# Reading a nanobody interface on R-spondin 2

R-spondin 2 is a secreted protein that boosts Wnt signaling. The binder here is a nanobody, a single antibody domain that reaches its target mainly through three loops, CDR1 to CDR3. Residues are numbered straight along each chain, not by an antibody scheme.

Target, R-spondin 2: MPEEVLRDFTENGCRIENCDSCFSKDFCTKCKVGFYLHRGRCFDECPDGFAPLDESMECVEGCEVGHWSEWGTCSRNNRTCGFKWGLETRTRQIVKKPAKDTIPCPTIAESRRCKMAMRHCPGGN

Starting nanobody: QVQLQESGGGLVQAGGSLRLSCAASERLSSIQTIGWFRQAPGREREFLAQIRFIADSTYYAESVKDRTTISRDNAKNTVYLEMNNLNADDTGIYFCAAFARDSRNREVWNNYWGQGTQVTVSS

In silico complex, binder last:
């Protein structure tokens, strides 16, 4: 391939914002430092559902979680009675696993303090 | 330098499927991305699909995403393009392209294009 063709392609064939190299005038292959490649374009932050992968400067599937469950039963020491205060927990499911194990997921479980409905256990215990 | 060879083109009946191969002269792990393009007579080259090897991700043009799959076989250094439910508009020359480092200067990146394979869809 002639040397001037290669130079023209790299200098004149890629006009995409924040893009260093393109397959075509409309499709970026490598972004400038500080930008992440997503679907042929370069962004300083990845779109929702995607996470930056610094190794390759691209956006990859991030961790996506579902809606929180309702708060569970207020409990302490695996009991729902016998205390004034306990903890209630809610959870959510991972609905889309991240592309890489190094990409963190949002918290999938939460606890908060709650007042127990039955301070005294039935049957005296 | 990376060299690419497309194969699997030819005559296909409307409603049929195609499976193209893009054989690379280097391991796919040394290539950042391979993409598929096509060009119908008198039209500009059109992006179809890409696979990015470090990210292990795929992306498809909206016009073909419902009937197209890009995949790879690392042992054969080959990327595949499958497309179903073909029609006359799918006729054209299909190219693969790689974005990879220059073999003489590892700090330089280049695009490398195959020679193309003709696909003709008949009714």
């Amino acid at each position: 391939m002639p040397e001037e063709v290669l130079r023209d392609f790299t200098e004149n064939g890629c006009r995409i914002e924040n893009c260093d190299s393109c397959f075509s005038k409309d499709f970026c292959t490598k972004c400038k430092v500080g930008f992440y490649l997503h679907r042929g374009r370069c962004f300083d932050e990845c779109p929702d559902g995607f996470a930056p992968l610094d190794e390759s400067m691209e956006c990859v599937e991030g961790c996506e979680v579902g809606h929180w469950s309702e708060w569970g039963t207020c409990s302490r020491n695996n009991r729902t009675c016998g205390f004034k205060w306990g903890l209630e927990t809610r959870t959510r499911q991972i609905v889309k696993k991240p592309a890489k194990d190094t990409i963190p997921c949002p918290t999938i479980a939460e606890s908060r303090r709650c007042k127990m409905a039955m301070r005294h256990c039935p049957g005296g215990n | 330098q990376v060299q690419l060879q497309e194969s699997g083109g030819g005559l296909v009946q409307a409603g049929g499927s195609l499976r193209l191969s893009c054989a690379a002269s280097e391991r796919l792990s040394s290539i950042q991305t391979i993409g598929w393009f096509r060009q119908a007579p008198g039209r500009e080259r059109e992006f179809l699909a890409q696979i990015r090897f470090i990210a292990d991700s795929t992306y498809y043009a909206e016009s073909v995403k419902d009937r197209t799959t890009i995949s790879r076989d690392n042992a054969k250094n080959t990327v595949y393009l499958e497309m179903n439910n073909l029609n006359a508009d799918d006729t054209g020359i299909y190219f693969c392209a790689a974005f990879a480092r220059d073999s003489r200067n590892r700090e330089v990146w280049n695009n490398y294009w195959g020679q193309g394979t003709q696909v003709t869809v008949s009714s």

The site on the target mixes greasy and charged features. F23 and F27 offer aromatic surface, K25, K30, R39 and K100 carry positive charge, and E55 and E58 carry negative charge. In the starting design, the binder's T33, F37, A97, F99 and N111 gather around F23, F47 and Y59 lie against F27, E44 pairs with K25, and R52 pairs with E58.

Every structure and every verdict below is computed; nobody has measured this binding. Each round changes one or two residues of the working design, the best found so far. Before reading each answer, try a guess.

## I54L and Y59G

Both residues sit in CDR2. I54 packs against the target's E55 and S56, and its backbone hydrogen-bonds to K100. Y59 lies on F27 and R39. What happens when I54 becomes leucine and Y59 loses its whole side chain?

The pair is disfavored by the calculation, so the working design stays. The model settles on no reliable placement for the variant. Losing the ring beside F27 may contribute, though I54L could matter too.

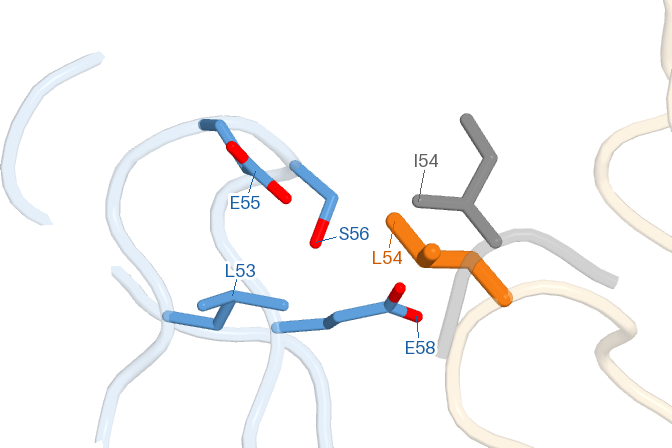
The I54L substitution near target residues L53, E55, S56 and E58, with the old side chain gray, the new one orange and the target blue. In every panel, a dashed line is a polar contact in that particular model; a bond that most other predictions lack is treated as absent in the text.

## R52Q and F99L

R52, in CDR2, packs on L37 and E58 and forms a salt bridge with E58. F99, in CDR3, touches S21, F23, T29 and K30. Glutamine is polar but uncharged; leucine is greasy but has no ring. Are these close enough substitutes?

Predicted affinity falls sharply, and the working design is kept. Without a dependable pose, the contacts cannot show which substitution costs more.

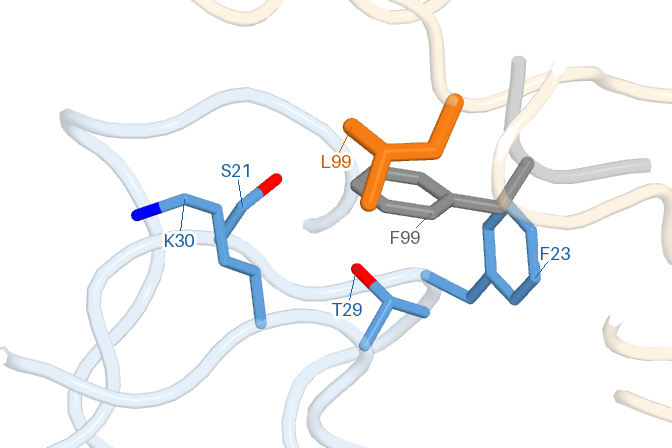
The F99L substitution beside target residues S21, F23, T29 and K30.

## G35K and A97V

Now two small residues near F23 grow. G35, in CDR1, comes only marginally close to it, while A97, in CDR3, packs on it. Is there room for a lysine and a valine?

This variant scores far below the working design, which carries on unchanged. No trustworthy pose emerges. One inference is that added bulk, and lysine's charge, suit this greasy spot poorly.

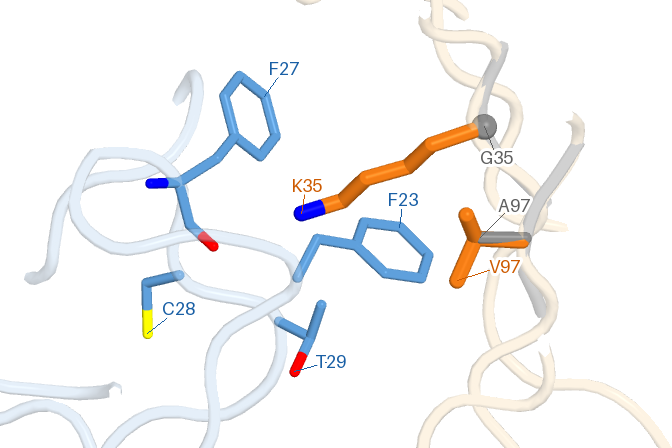
G35K and A97V laid onto the earlier design's pose, near target residues F23, F27, C28 and T29.

## R52N and A98S

R52 still holds its salt bridge with E58. Its CDR3 companion, A98, only grazes F23. Would a short, neutral asparagine at 52 and a serine at 98 do?

The calculation strongly disfavors the pair, and neither substitution is carried forward. The variant has no well-defined pose, so the reason stays open.

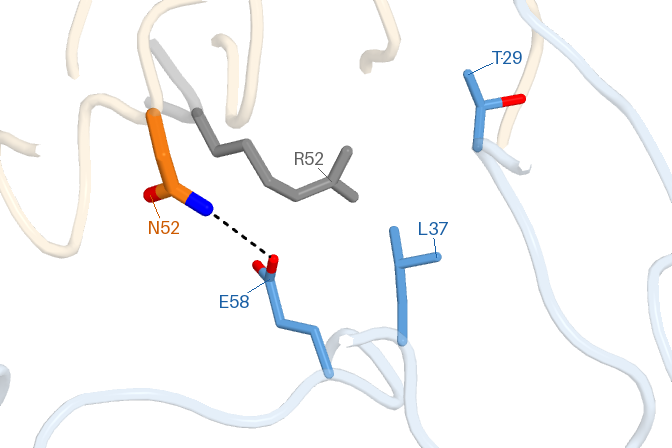
The R52N substitution near target residues T29, L37 and E58.

## R52T and W109T

Threonine now replaces both R52, the partner of E58, and W109, a CDR3 residue that packs on K30. Can two small side chains cover for two large ones?

They are predicted to weaken binding, and the working design holds its place. Again the placement is unreliable. Much contact surface disappears, which may explain the result, but the two losses cannot be separated.

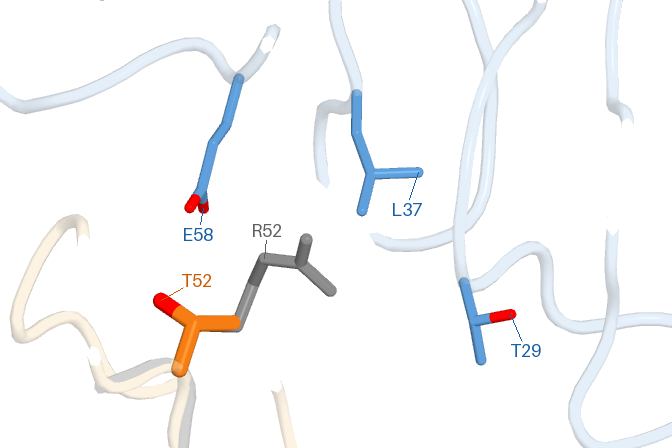
The R52T substitution laid onto the earlier design's pose, near target residues T29, L37 and E58.

## S57H and F99Q

S57, in CDR2, has no steady contact with the target. F99 spans S21, F23, T29 and K30. What if S57 becomes histidine while F99 becomes a polar glutamine?

Affinity is expected to drop by a wide margin, so the working design remains. No firm pose is found. Swapping a ring for a polar chain beside F23 is a plausible cause, with S57H an unresolved second suspect.

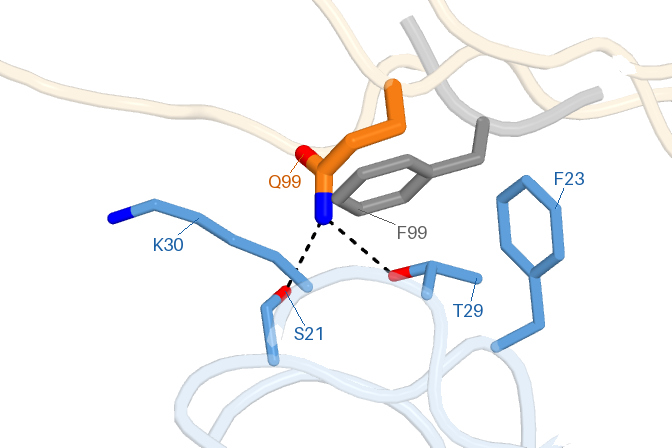
The F99Q substitution beside target residues S21, F23, T29 and K30.

## S57R and Y59Q

S57 is again a bystander, and Y59 again rests on F27 and R39. Could a new arginine make up for replacing that tyrosine with glutamine?

It does not: the variant scores far below the working design, which is retained. Its pose is uncertain. Glutamine has no ring to set against F27, and arginine adds positive charge in a region that already holds R39; either could be to blame.

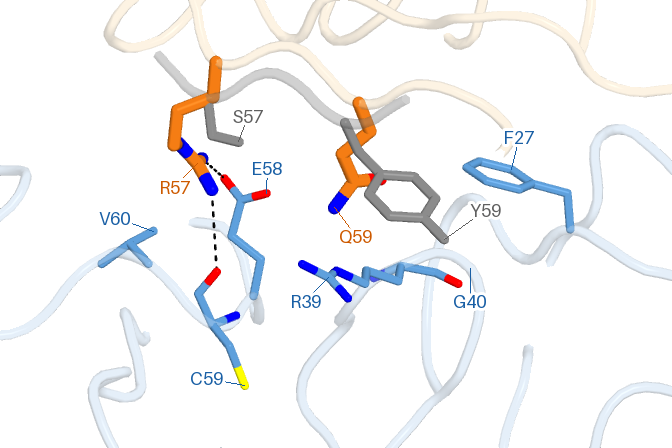
Y59Q and S57R near target residues F27, R39, G40, E58, C59 and V60.

## T33I

This round has a single substitution. T33, in CDR1, packs on F23. Isoleucine is similarly branched but larger and fully greasy. Does F23 welcome it?

The calculation favors T33I, which joins the working design. I33 keeps F23 and adds T29, while W109 loses its packing on K30. More greasy surface beside an aromatic ring is the likely benefit.

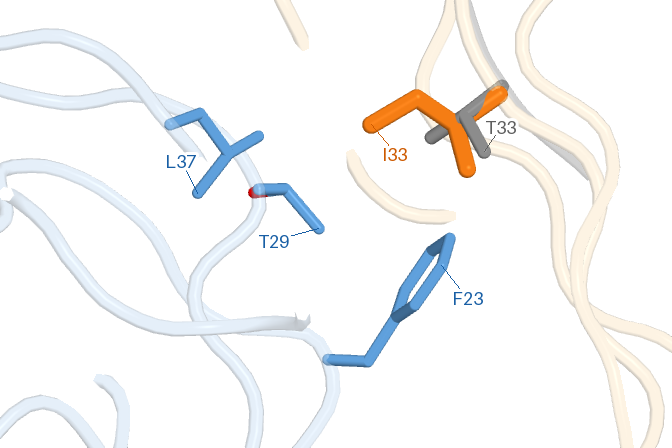
The T33I substitution near target residues F23, T29 and L37.

## A97F

A97 packs on F23. If greasy surface suits F23, should phenylalanine suit it even better?

Predicted affinity falls steeply, and alanine stays. As this is the only change, the loss belongs to A97F. The model finds no convincing pose, and the likeliest reason is size: a large ring may not fit where a methyl group did.

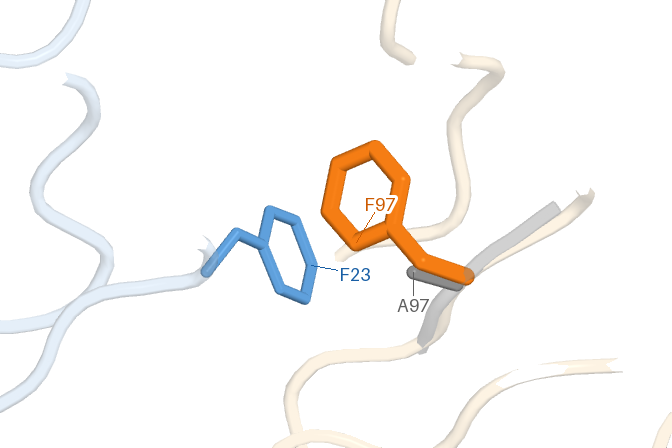
The A97F substitution laid onto the earlier design's pose, near target residue F23.

## R52S and N110D

R52 still packs on E58 and forms its salt bridge there. N110, in CDR3, has no steady target contact. What becomes of the site when serine replaces the arginine and aspartate replaces N110?

This pair is predicted to strengthen binding, and both changes enter the working design. S52 hydrogen-bonds to E58, and nearby Q32 gains a hydrogen bond to the backbone of S56. I33 gives up T29, and D110 touches nothing steadily. A short polar side chain can evidently still serve E58 in the model, but N110D may share the credit.

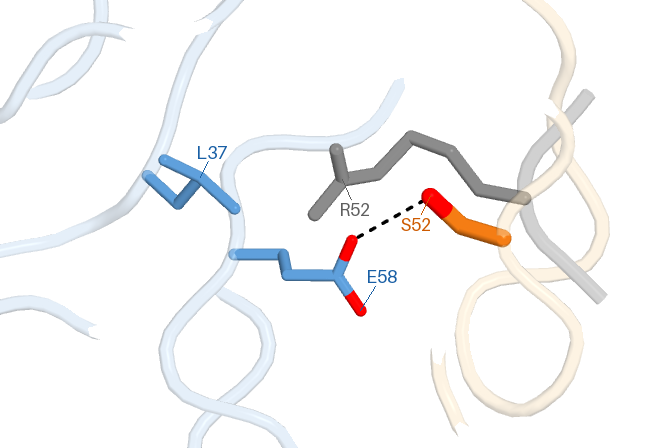
The R52S substitution near target residues L37 and E58.

## Q32Y and F99H

Q32, in CDR1, now hydrogen-bonds to E58 and to the backbone of S56. F99 packs on F23, T29 and K30. Do tyrosine at 32 and histidine at 99 improve on them?

Together they are expected to reduce affinity, so Q32 and F99 stay. Yet Y32 keeps the S56 backbone bond and packs on K30, S56 and E58, while H99 keeps its packing and adds a hydrogen bond to S21. Elsewhere, N111 loses hydrogen bonds to S21 and T29, and F37 leaves F27. The contacts give no clear explanation.

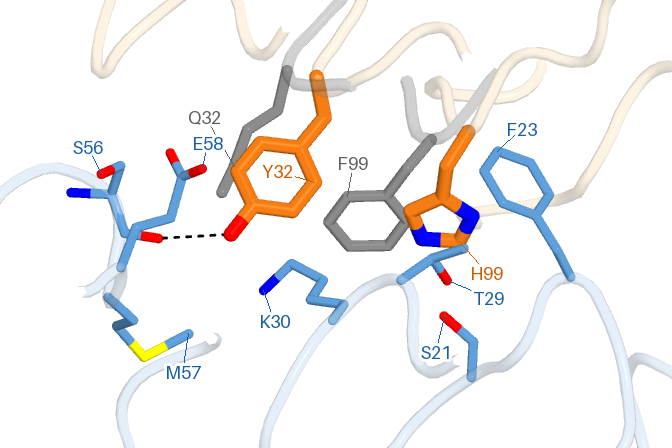
F99H and Q32Y near target residues S21, F23, T29, K30, S56, M57 and E58.

## Y59G

Y59 keeps its place on F27 and R39. Here glycine replaces it with nothing else altered. How much rests on this one side chain?

A great deal, by this prediction: the variant scores far below the working design, and Y59 stays. G59 has no steady contact, the whole pose shifts, F37 loses F27, and I54 loses its backbone hydrogen bond to K100. The missing aromatic ring is the natural explanation.

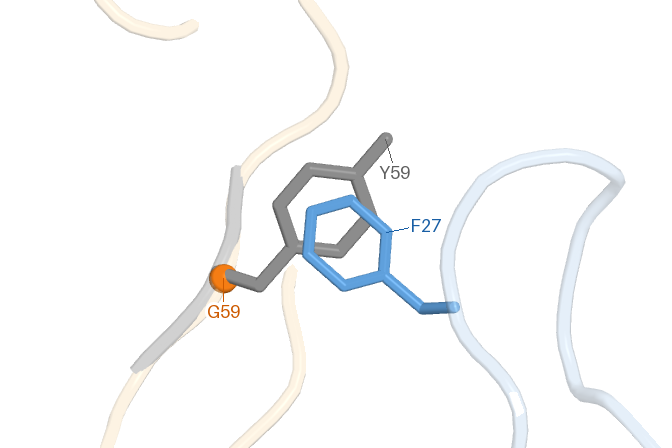
The Y59G substitution near target residue F27, with the old binder laid onto the new pose.

## Q32Y and G35N

Q32 still bonds to E58 and to the S56 backbone, and G35 sits at the fringe of F23. Tyrosine returns at 32, this time with asparagine at 35. Does the new partner matter?

Predicted affinity rises, and both substitutions are carried forward. The pose shifts: Y32 packs on E55 and S56 and hydrogen-bonds to the backbone of E55, while N35 lies only loosely near F27 and T29. R45 gains a hydrogen bond to the backbone of F23, and I33 moves from F23 to E58. Tyrosine's mix of ring and hydroxyl fits these contacts, but the pair shares the credit.

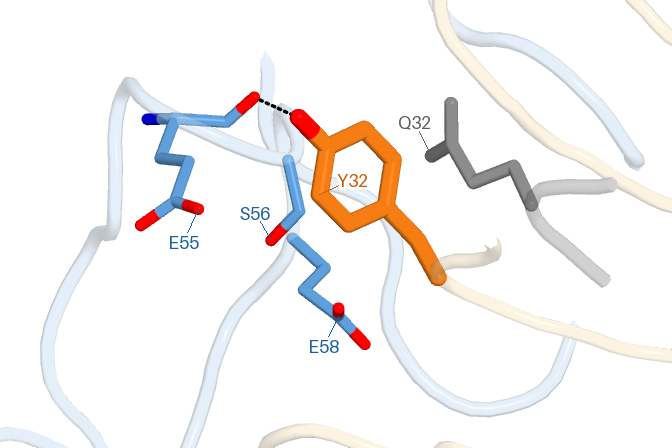
The Q32Y substitution near target residues E55, S56 and E58.

## S52E and R101K

S52 hydrogen-bonds to E58, and R101, in CDR3, hydrogen-bonds to the backbone of E55. Glutamate is longer than serine but negatively charged; lysine keeps arginine's charge. Which way does this go?

Strongly down, according to the calculation, and the working design is unchanged. There is no secure pose. Placing a glutamate near E58 invites repulsion between like charges, though R101K may also contribute.

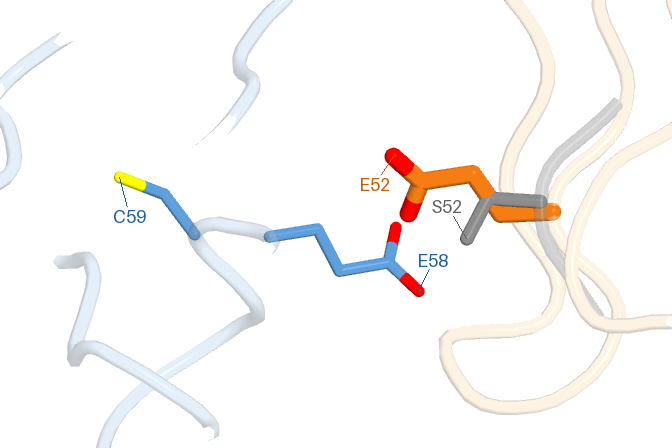
The S52E substitution laid onto the earlier design's pose, near target residues E58 and C59.

## N35E and S52Y

N35 lies loosely near F27 and T29, and S52 bonds to E58. What if the first gains a negative charge and the second a large ring?

The variant is predicted to bind far more weakly, so N35 and S52 remain. Its pose is unsettled. Crowding by tyrosine at 52 is possible, as is a poor fit for charge at 35; this round cannot choose between them.

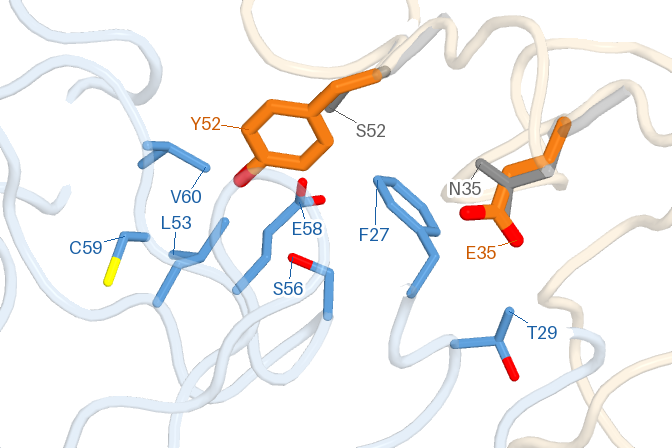
S52Y and N35E laid onto the earlier design's pose, near target residues F27, T29, L53, S56, E58, C59 and V60.

## Y32L and N35K

Y32 packs on E55 and S56 and bonds to the backbone of E55. N35 is still only loosely placed. Can leucine and lysine take over?

The swap scores below the working design, which keeps both residues. L32 holds on to S56 but loses E55, and K35 packs on T29. R45 and W113 pick up the target's F9 and L6, while I33 leaves E58 and I54 leaves L53. Leucine has no hydroxyl to replace tyrosine's hydrogen bond, which may be part of the cost.

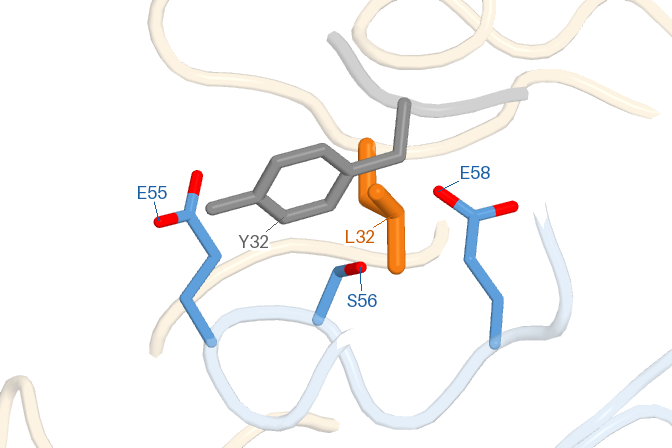
The Y32L substitution near target residues E55, S56 and E58.

## N35D and Y59I

Aspartate is nearly the same size as N35 but charged. Isoleucine is greasy like part of Y59, yet has no ring to lay on F27 and R39. Is either likeness enough?

The calculation disfavors the pair heavily, and the working design stands. No stable placement appears. The lost ring at 59 is a reasonable suspect, with the new charge at 35 another.

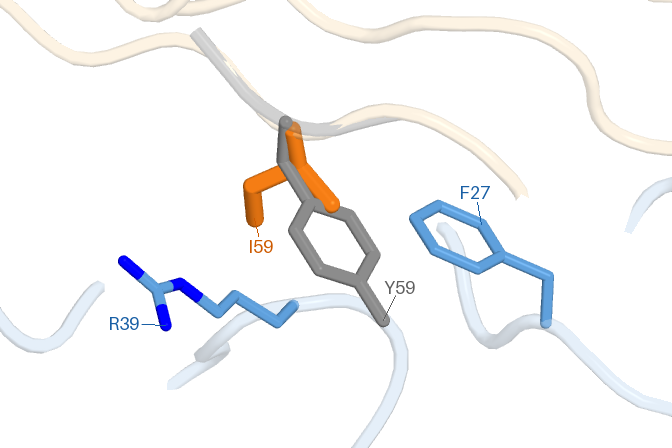
The Y59I substitution laid onto the earlier design's pose, near target residues F27 and R39.

## N35G and R101H

Glycine returns at 35, where asparagine sits near F27 and T29. Histidine replaces R101, which bonds to the backbone of E55. Does the site tolerate both?

Affinity is expected to fall substantially, so neither is adopted. The pose shifts, H101 has no steady contact, and Y32 loses both its packing on E55 and its bond to that residue's backbone. I33 swings from E58 back to F23 and T29. Histidine's shorter reach may explain the empty spot at 101, but the overall loss belongs to the pair.

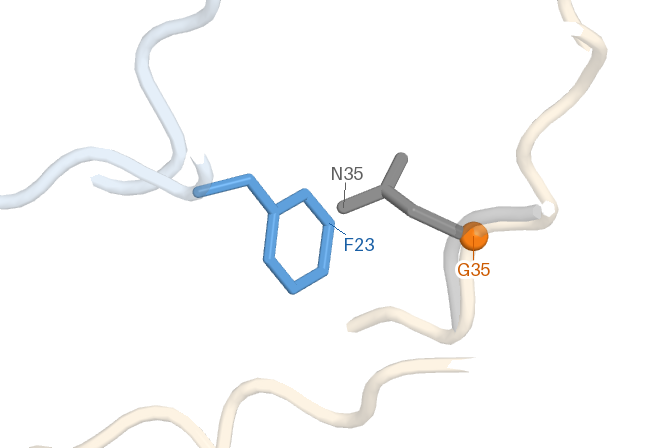
The N35G substitution near target residue F23, with the old binder laid onto the new pose.

## The best design

The overall best is the working design reached with Q32Y and G35N, which also carries T33I, R52S and N110D. It scores far above the starting design, and its modeled interface earns moderate confidence.

Best design: QVQLQESGGGLVQAGGSLRLSCAASERLSSIYIINWFRQAPGREREFLAQISFIADSTYYAESVKDRTTISRDNAKNTVYLEMNNLNADDTGIYFCAAFARDSRNREVWDNYWGQGTQVTVSS

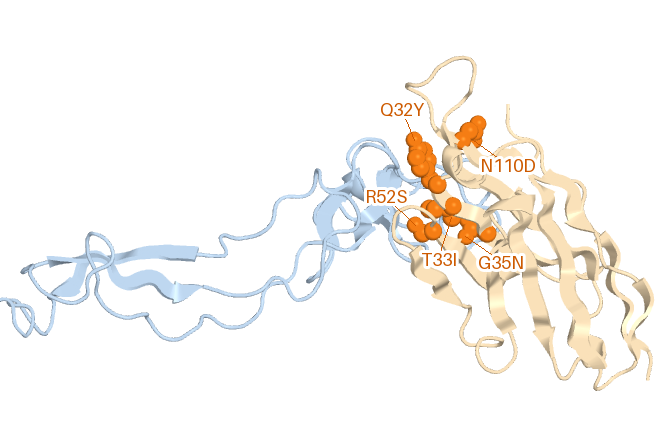
The whole final complex, with the target pale blue, the binder pale orange and the side chains that differ from the start as orange spheres.

## What this target wants from a binder

The predictions favor an aromatic side chain at 59, against F27 and R39. Glycine alone fails there, and glutamine and isoleucine fail in pairs. Phenylalanine at 99 also looks worth keeping near K30, though its replacements were never tested alone.

Around F23, size needs care. Isoleucine at 33 helps by itself, yet phenylalanine at 97 is strongly disfavored, so alanine is the safer choice there.

Toward E55, S56 and E58, the best design uses tyrosine at 32, serine at 52 and arginine at 101. Serine arrived with N110D, so its own share is unknown, and tyrosine is favored only alongside asparagine at 35. Lysine and histidine at 101 both fall short, each in company.

What should be avoided? The predictions warn against large side chains at 97 and, more tentatively, against charge at 35 and glutamate or tyrosine at 52.